Antibody recognition of a CdiI immunity protein domain

The surface covered by this antibody Fv is a patch of short helices and connecting loops on a CdiI immunity protein domain-containing protein from Chloroflexota. Charged and polar side chains line one side of the patch, and aromatic and aliphatic ones the other. Every structure and binding outcome described here comes from computation, not experiment.

Target sequence: MDATLTKIQNLERIYIGGFGDDFMDRALDKLMAQQRSEDEISLRVLQADLAELEQRYGIRSDEFAQRYRQGGVGDAADFVEWNALYRMYTKVQNRLSLLQG

Starting design: VH: DVQLQESGPSLVKPSQTLSLTCSVTGDSISNGFWSWIRKFPGNRLEYMGYVTNKGVTYYNPSLKSRISITRDTSKNQYYLDLNSVTTEDTATYYCANDFFGYWGQGTLVTVSA VL: DIVLTQSPATLSVTPGNSVSLSCRASQSVGDHVHWYQQKSHESPRLLIKYASELESGIPSRFRGRGRGTRFRLSINSVETEDFGMYFCQQSFYLPLTFGGGTKLEIK

Co-folded model of the target and the binder:
């Protein structure tokens, strides 16, 4: 990751210096669009998985996560999974927000 | 339709254990969270605790170690045990599912010598 | 524990008029406030969940709003069957807590 971050920093220097071109613009646009598309798909799958758990237990996932954090539900396997899915959902949602901005 | 019905004694002596049963029809208690709530004279409601579909419990700290909530999935029932009761435990006791869309009718339990 | 303060304690109204009931939380609970009606000799009935979501089968004259620490339940054109106790309840922090209630009575 440090090596990749260095590459991104170098691309920034290239653009600031006026060396950017149409090829680099199109490559970045394609990368960002691909990642956005993948995250949109992932978000829908996560939403469906969370909706099933919400239906089964009758509480919203953010309320479940708060109870989980407070030690109010224990660590049965499906509750560990529910918390992990919710954490993934929030991470993907945040990344998608960054990709649009 | 989900229906809940409380049953148990209406009179309990101080220092004894209050024991109630909630019978559930129309859904399995293997799904969701199942709660006990009580209403004191004067209209104050207190959340007592729940049991999950996996048998994990949560209890209101105000009840300390006096409370126990258990279940029997083969009978589709869950239970409240409240130890060492006093007259201050006189209340109407309700069972409810955790999203509180379905409540039992309530049972008045009087703690009196 | 989260304290929910309901006001007024008693509200007298002539049928056909509208009312608004207040619930204030001692700290932010997001939108995790729910409203119940309880008539004499009946169990509580869920009206509104998550501050503003009308429960299935509840008349549209009931409306909830709020977030954070301040919540309101409105009843537009009160009907005679609406008289009774109203409770708010928060579900964001354990233990779950209820407000002290507002009695809605005929004027």
């Amino acid at each position: 990751m440090d090596a990749t971050l260095t590459k991104i920093q170098n691309l920034e220097r290239i653009y600031i210096g006026g060396f950017g071109d149409d090829f680099m613009d199109r490559a970045l646009d394609k990368l960002m669009a691909q990642q956005r598309s993948e995250d949109e798909i992932s978000l829908r799958v996560l939403q469906a998985d969370l909706a099933e758990l919400e239906q089964r237990y009758g509480i919203r996932s953010d309320e479940f996560a708060q109870r989980y954090r407070q030690g109010g539900v224990g660590d049965a396997a499906d509750f560990v999974e529910w918390n992990a899915l919710y954490r993934m959902y929030t991470k993907v949602q945040n990344r998608l927000s960054l990709l649009q901005g | 339709d989900v229906q809940l019905q409380e049953s148990g004694p209406s009179l309990v002596k101080p220092s004894q254990t209050l024991s109630l049963t909630c019978s559930v029809t129309g859904d399995s208690i293997s799904n969701g969270f199942w709660s006990w709530i009580r209403k004191f004279p004067g209209n104050r409601l207190e959340y007592m605790g729940y049991v999950t579909n996996k048998g994990v419990t949560y209890y209101n700290p105000s009840l300390k170690s006096r409370i126990s909530i258990t279940r029997d999935t083969s009978k589709n029932q869950y239970y409240l045990d409240l130890n060492s009761v006093t007259t201050e435990d006189t209340a109407t006791y309700y069972c409810a599912n955790d999203f509180f869309g379905y409540w039992g009718q309530g049972t008045l339990v009087t703690v009196s010598a | 524990d989260i304290v929910l303060t309901q006001s007024p304690a008693t509200l007298s109204v002539t049928p056909g008029n509208s009312v608004s009931l207040s619930c204030r939380a001692s700290q932010s609970v997001g939108d995790h406030v729910h409203w119940y009606q309880q008539k004499s000799h009946e169990s509580p009935r869920l009206l509104i969940k998550y501050a503003s979501e009308l429960e299935s089968g509840i008349p549209s004259r009931f409306r909830g709003r709020g977030r954070g620490t301040r919540f309101r339940l409105s009843i537009n054109s009160v009907e005679t069957e609406d008289f009774g106790m109203y409770f708010c309840q928060q579900s964001f922090y354990l233990p779950l807590t209820f407000g002290g209630g507002t009695k809605l009575e005929i004027k």

Antibody residues carry the prefix H: for the heavy chain or L: for the light chain, and target residues have none. Numbering is sequential along each chain. At the start, the heavy chain lies over Y57, I59, V73 and F79, while the light chain meets R60, D62, E63, Q66 and Q70. Both reach R67.

1. H:Y58F/L:Y50K/L:F92L is predicted to weaken binding. In the starting design, L:Y50 hydrogen-bonds to E63 and the R60 backbone, L:F92 rests against Q66, and H:Y58 only grazes G72. A lysine in place of L:Y50 would put positive charge beside R60, a plausible penalty. The mutant has no reliable modelled pose, however, so the cause remains open.

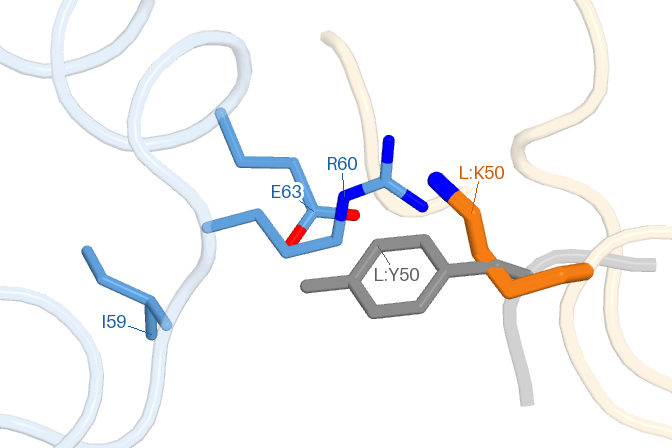
L:Y50K beside I59, R60 and E63, with the old side chain in gray, the new one in orange and target residues in blue. These views use one predicted model apiece and draw its polar contacts as dashes; some don't hold up in repeat predictions, and the text doesn't count them.

2. Applied to the starting design, H:G32R/H:F99K/L:H32F disfavors binding in the model. It puts a long cation where H:G32 brushes R56 and Y57, swaps the ring lying on G58 for another cation, and removes the histidine that hydrogen-bonds to D62. Any of these could matter, and the mutant cannot be placed on the target with confidence.

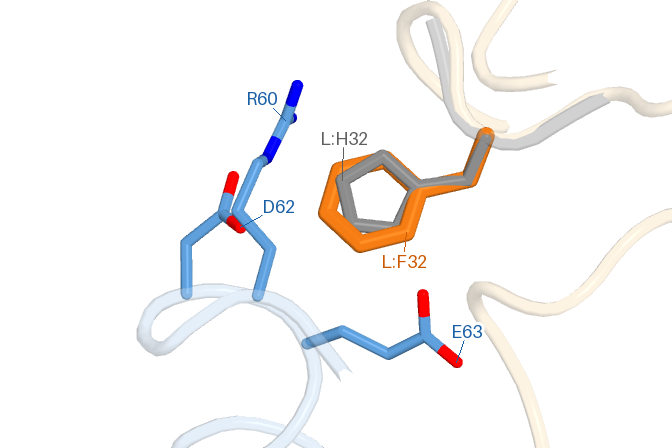
L:H32F laid onto the earlier design's pose, near R60, D62 and E63.

3. L:D31E/L:H32R/L:L94K leaves the antibody a weaker predicted binder. Beforehand, L:D31 forms a salt bridge with R60, L:H32 bonds to D62, and L:L94 lies against R67 and Q70. No dependable pose emerges afterward. Arginine may be too long for the histidine's place, and lysine may be a poor neighbor for R67.

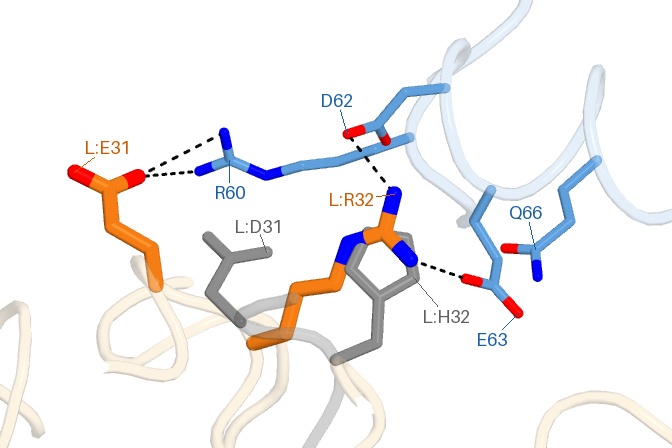
L:D31E/L:H32R with R60, D62, E63 and Q66.

4. H:D98E/L:H32E/L:Y50W is computed to be affinity-reducing. H:D98 pairs with R67 but already sits near the like charge of E63, and glutamate at L:32 would add an acid beside D62 and E63. Tryptophan also lacks the hydroxyl that L:Y50 offers for hydrogen bonding. These are only possible causes, since the new pose is uncertain. The starting design stays in place.

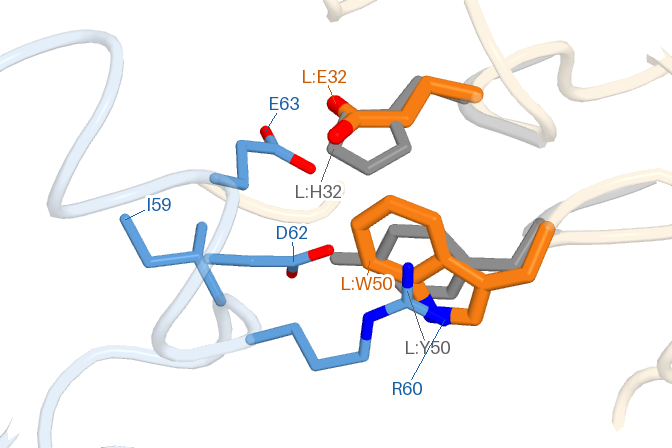
L:H32E/L:Y50W laid onto the earlier design's pose, near I59, R60, D62 and E63.

5. Predicted binding under H:T52L is improved. The threonine, in CDR-H2, touches F79, whereas leucine reaches both F79 and V73. H:N53 also settles against F79, although H:F33 loses its contact with Y57 and H:K54 leaves A76. The larger nonpolar side chain appears to fit this hydrophobic patch better, and the mutation is carried forward.

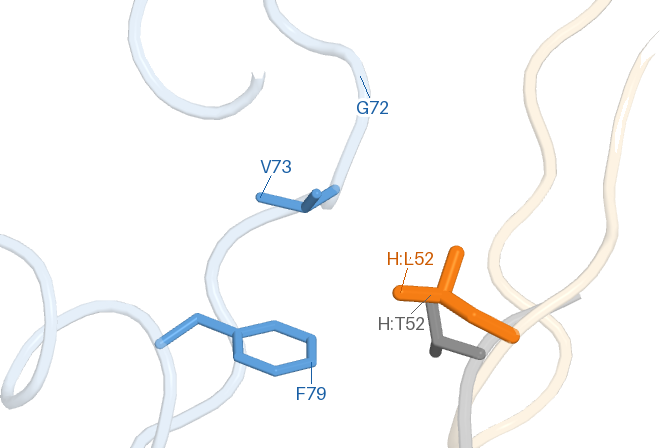
H:T52L with G72, V73 and F79.

6. L:H32F is predicted to weaken binding. In the best design so far, this histidine hydrogen-bonds to R60, D62 and E63. A phenylalanine side chain can make none of those bonds, and the mutant finds no convincing pose. With the rest of the interface as it stands, the polar contacts seem to help seat the antibody, and histidine is retained.

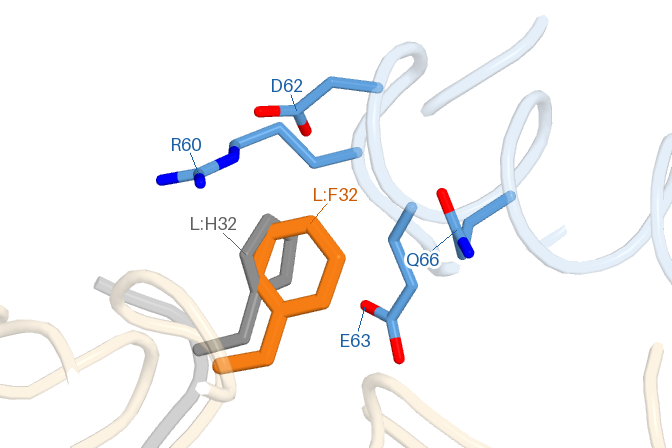
L:H32F with R60, D62, E63 and Q66.

7. Applied to the best design so far, H:K54E is about binding-neutral in the model. Lysine has no lasting contact here, and glutamate merely brushes A76. Elsewhere, H:N31 gains contact with R56 while L:H32 loses its bond to R60. The position seems too peripheral for a charge reversal to matter much, and the mutant is set aside.

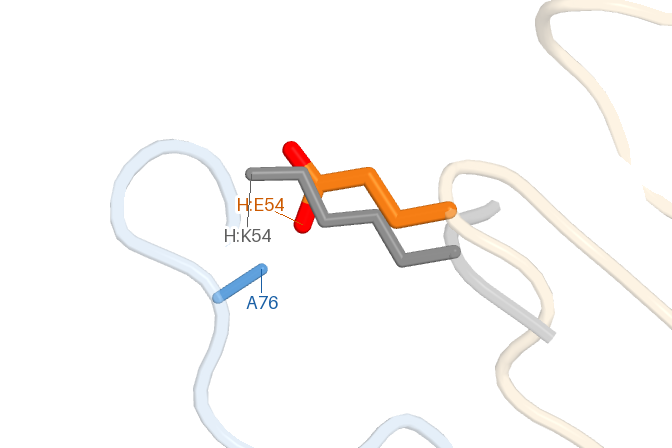
H:K54E beside A76.

8. H:Y50E/H:K54E/H:D98Y makes the antibody a stronger predicted binder. H:Y50 lies against R67 and bonds to the G72 backbone, and its replacement forms a salt bridge with R67. H:D98, by now only grazing G58, gives way to a tyrosine that hydrogen-bonds to the same arginine. H:E54 rests on A76, and nearby packing shifts, with H:F33 gaining F79 and losing I59. Better pairing of R67 is a likely explanation, though no single mutation can take the credit. All three are kept.

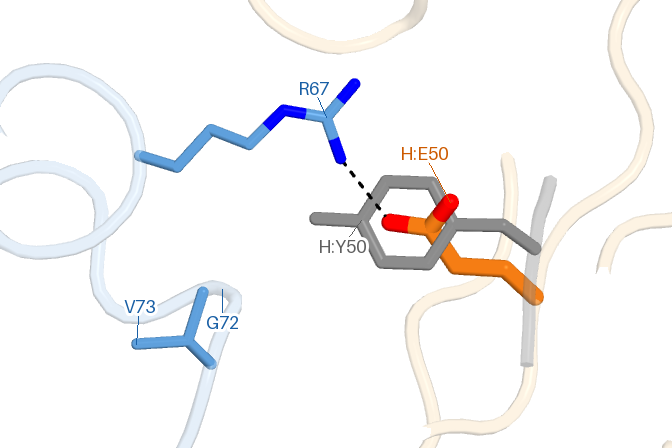
H:Y50E with R67, G72 and V73.

9. H:Y58L/L:F92E/L:Y93N is computed to be strongly affinity-reducing. Glutamate at L:92 keeps the backbone hydrogen bond to Q66 but loses the one to Q70, along with the ring's packing against Q66. Leucine at H:58, where tyrosine only skims G72, presses on R67 and G71, while H:Y98 loses its bond to R67. L:93 is marginal before and after. The damage may lie at Q66, around R67 or both, and the mutant is dropped.

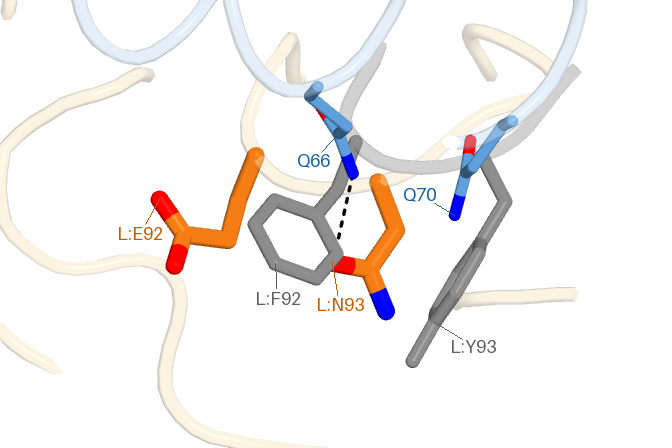
L:F92E/L:Y93N with Q66 and Q70.

10. Modelled binding under H:N53E is impaired. Glutamate preserves the asparagine's hydrogen bond to Y57 and its packing against A76 and F79, but brings negative charge close to D78. H:N31 also loses touch with Y57, and L:K49 loses its bond to the G58 backbone. Repulsion from D78 probably makes the neutral amide the better fit, and asparagine stays.

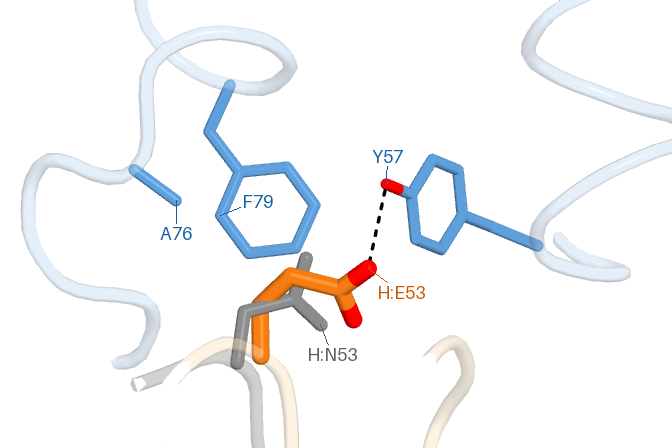
H:N53E with Y57, A76 and F79.

11. L:H32F improves predicted binding. In the best design so far, the histidine touches E63 and hydrogen-bonds only to D62. Phenylalanine spreads across D62, E63 and Q66, and H:F33 regains I59. The same mutation is unfavorable in mutant 6, which lacks H:Y50E/H:K54E/H:D98Y. With those in place, histidine apparently has less hydrogen bonding to give up, so broader packing can pay for the loss. The mutation is carried forward.

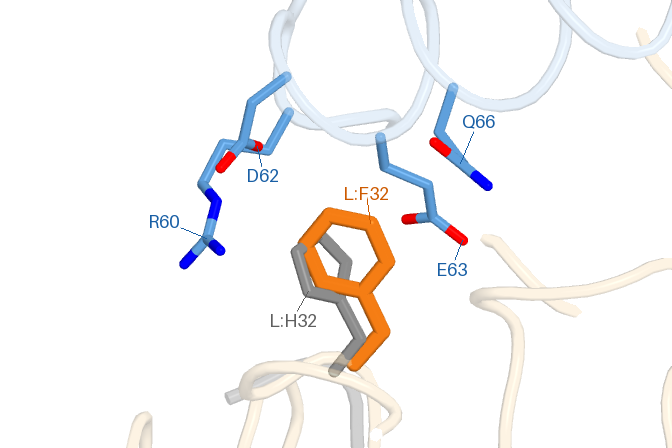
L:H32F with R60, D62, E63 and Q66.

12. Applied to the best design so far, H:F100V/L:Y50G/L:S91Y strongly disfavors binding in the model. L:Y50 and L:S91 both hydrogen-bond to E63, L:Y50 also holds R60, and H:F100 covers Y57 and G58. Glycine removes a side chain entirely, tyrosine may overfill the serine's space, and valine has less reach than phenylalanine. Disruption around E63 is plausible, but no trustworthy pose confirms it. None of the mutations is kept.

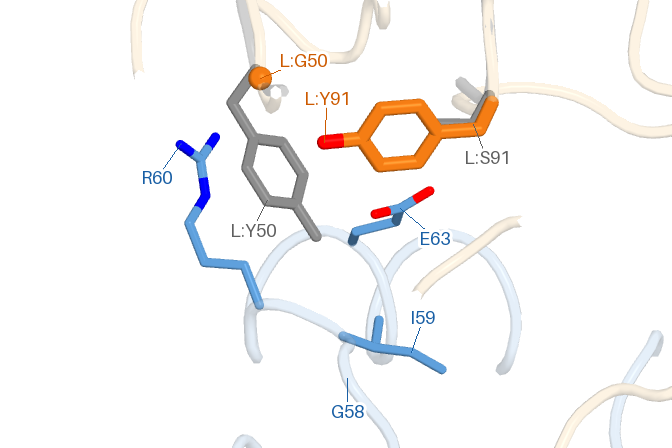
L:Y50G/L:S91Y laid onto the earlier design's pose, near G58, I59, R60 and E63.

13. H:S30T leaves the antibody about an equally good binder by prediction. Neither serine nor threonine at this CDR-H1 position stays in contact with the target, so the added methyl group presumably has nothing to engage. The best design so far is unchanged.

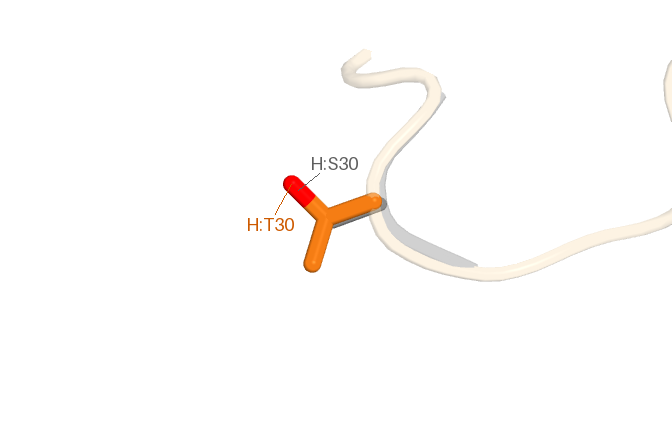
H:S30T, with no target residue close enough to be drawn.

14. H:G32K/H:F99N/L:E53I is expected to be strongly affinity-reducing. Isoleucine cannot keep the salt bridge from L:E53 to R60, asparagine replaces a ring lying across G58, I59 and E63, and lysine adds bulk where glycine skims Y57. The mutant has no well-defined pose, so the effects of lost charge pairing, altered packing and crowding cannot be separated. It is discarded.

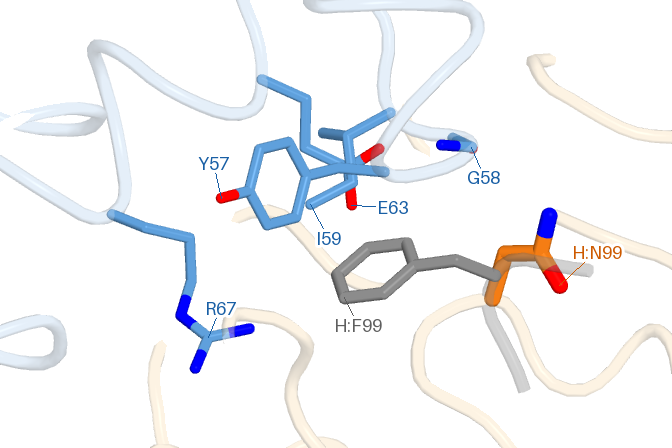
H:F99N laid onto the earlier design's pose, near Y57, G58, I59, E63 and R67.

15. Predicted binding under H:S30T/H:F99G/H:F100L is improved. Glycine gives up the packing of H:F99 against G58, I59 and E63, but neighboring H:Y98 now lies against I59 and E63 and hydrogen-bonds to E63. Leucine at H:100 maintains contact with Y57 and G58. Because H:S30T is neutral alone and remains clear of the target, the gain probably comes from the CDR-H3 pair, perhaps by making room for the tyrosine. All three mutations are kept.

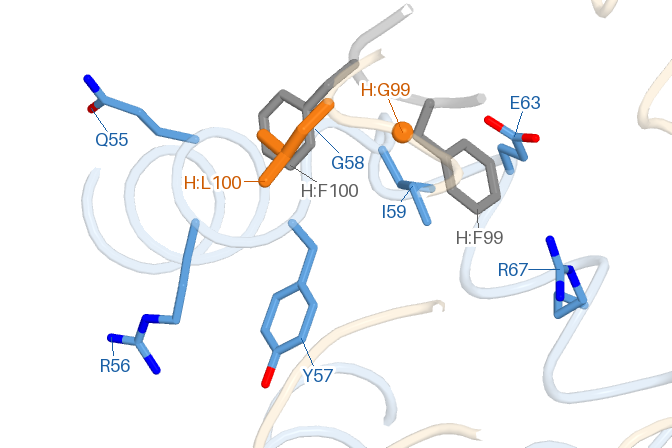
H:F99G/H:F100L with nearby target residues including Y57, G58, I59, E63 and R67.

16. H:N31T/H:V56N/H:L100T has essentially no effect on predicted binding. Threonine at H:31 keeps the contact with Y57. Asparagine at H:56 trades packing against G74 for glancing contacts from V73 to A76, and threonine at H:100 only skims Y57. H:E54 gains a hydrogen bond to the A77 backbone but approaches the like charge of D75. Gains and losses may cancel, and the mutant is not adopted.

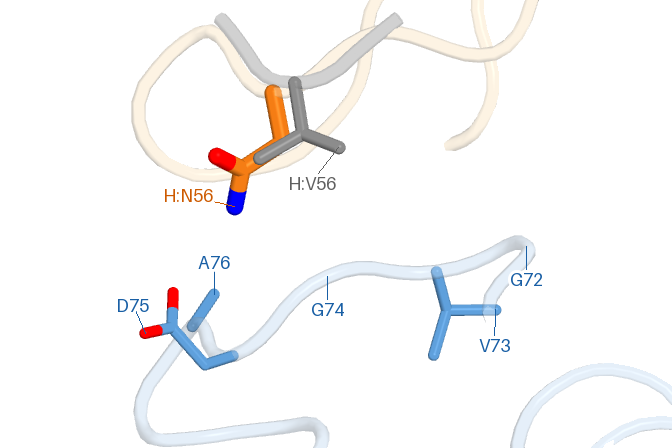
H:V56N with G72, V73, G74, D75 and A76.

The best design overall is mutant 15, which carries H:S30T/H:Y50E/H:T52L/H:K54E/H:D98Y/H:F99G/H:F100L/L:H32F. It is predicted to bind far better than the starting design, and its interface is modelled with confidence.

Final design: VH: DVQLQESGPSLVKPSQTLSLTCSVTGDSITNGFWSWIRKFPGNRLEYMGEVLNEGVTYYNPSLKSRISITRDTSKNQYYLDLNSVTTEDTATYYCANYGLGYWGQGTLVTVSA VL: DIVLTQSPATLSVTPGNSVSLSCRASQSVGDFVHWYQQKSHESPRLLIKYASELESGIPSRFRGRGRGTRFRLSINSVETEDFGMYFCQQSFYLPLTFGGGTKLEIK

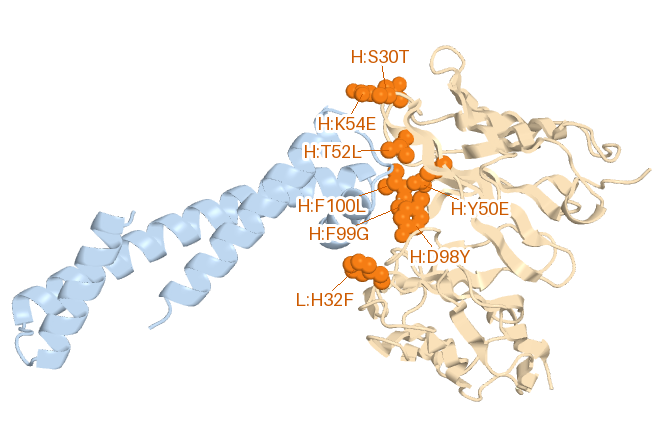
The whole final complex, with the target in pale blue, the antibody in pale orange and side chains that differ from the start as orange spheres.

On the hydrophobic side of this target, the predictions favor nonpolar cover. The H:F33 ring meets Y57, I59, F64, V73 and F79, and H:L52 spans V73 and F79, with neutral H:N53 alongside to hydrogen-bond to Y57. Toward the center, they favor an acid at H:50 facing R67 and a tyrosine at H:98 against I59 and E63, followed by glycine and leucine, although these residues are supported only in combination.

On the polar side, the favored design holds R60 with the acids L:D31 and L:E53, offers E63 the hydroxyls of L:Y50 and L:S91, and covers Q66, R67 and Q70 with L:F92 and L:L94. Phenylalanine at L:32 is favored only once H:Y50E/H:K54E/H:D98Y is present, while H:30 and H:54 tolerate the substitutions tried. The predictions argue against an acid at H:53 near D78, and against combinations that strip R60 or E63 of their partners, remove the L:F92 ring, or put long cations at H:32 or charged side chains at L:32.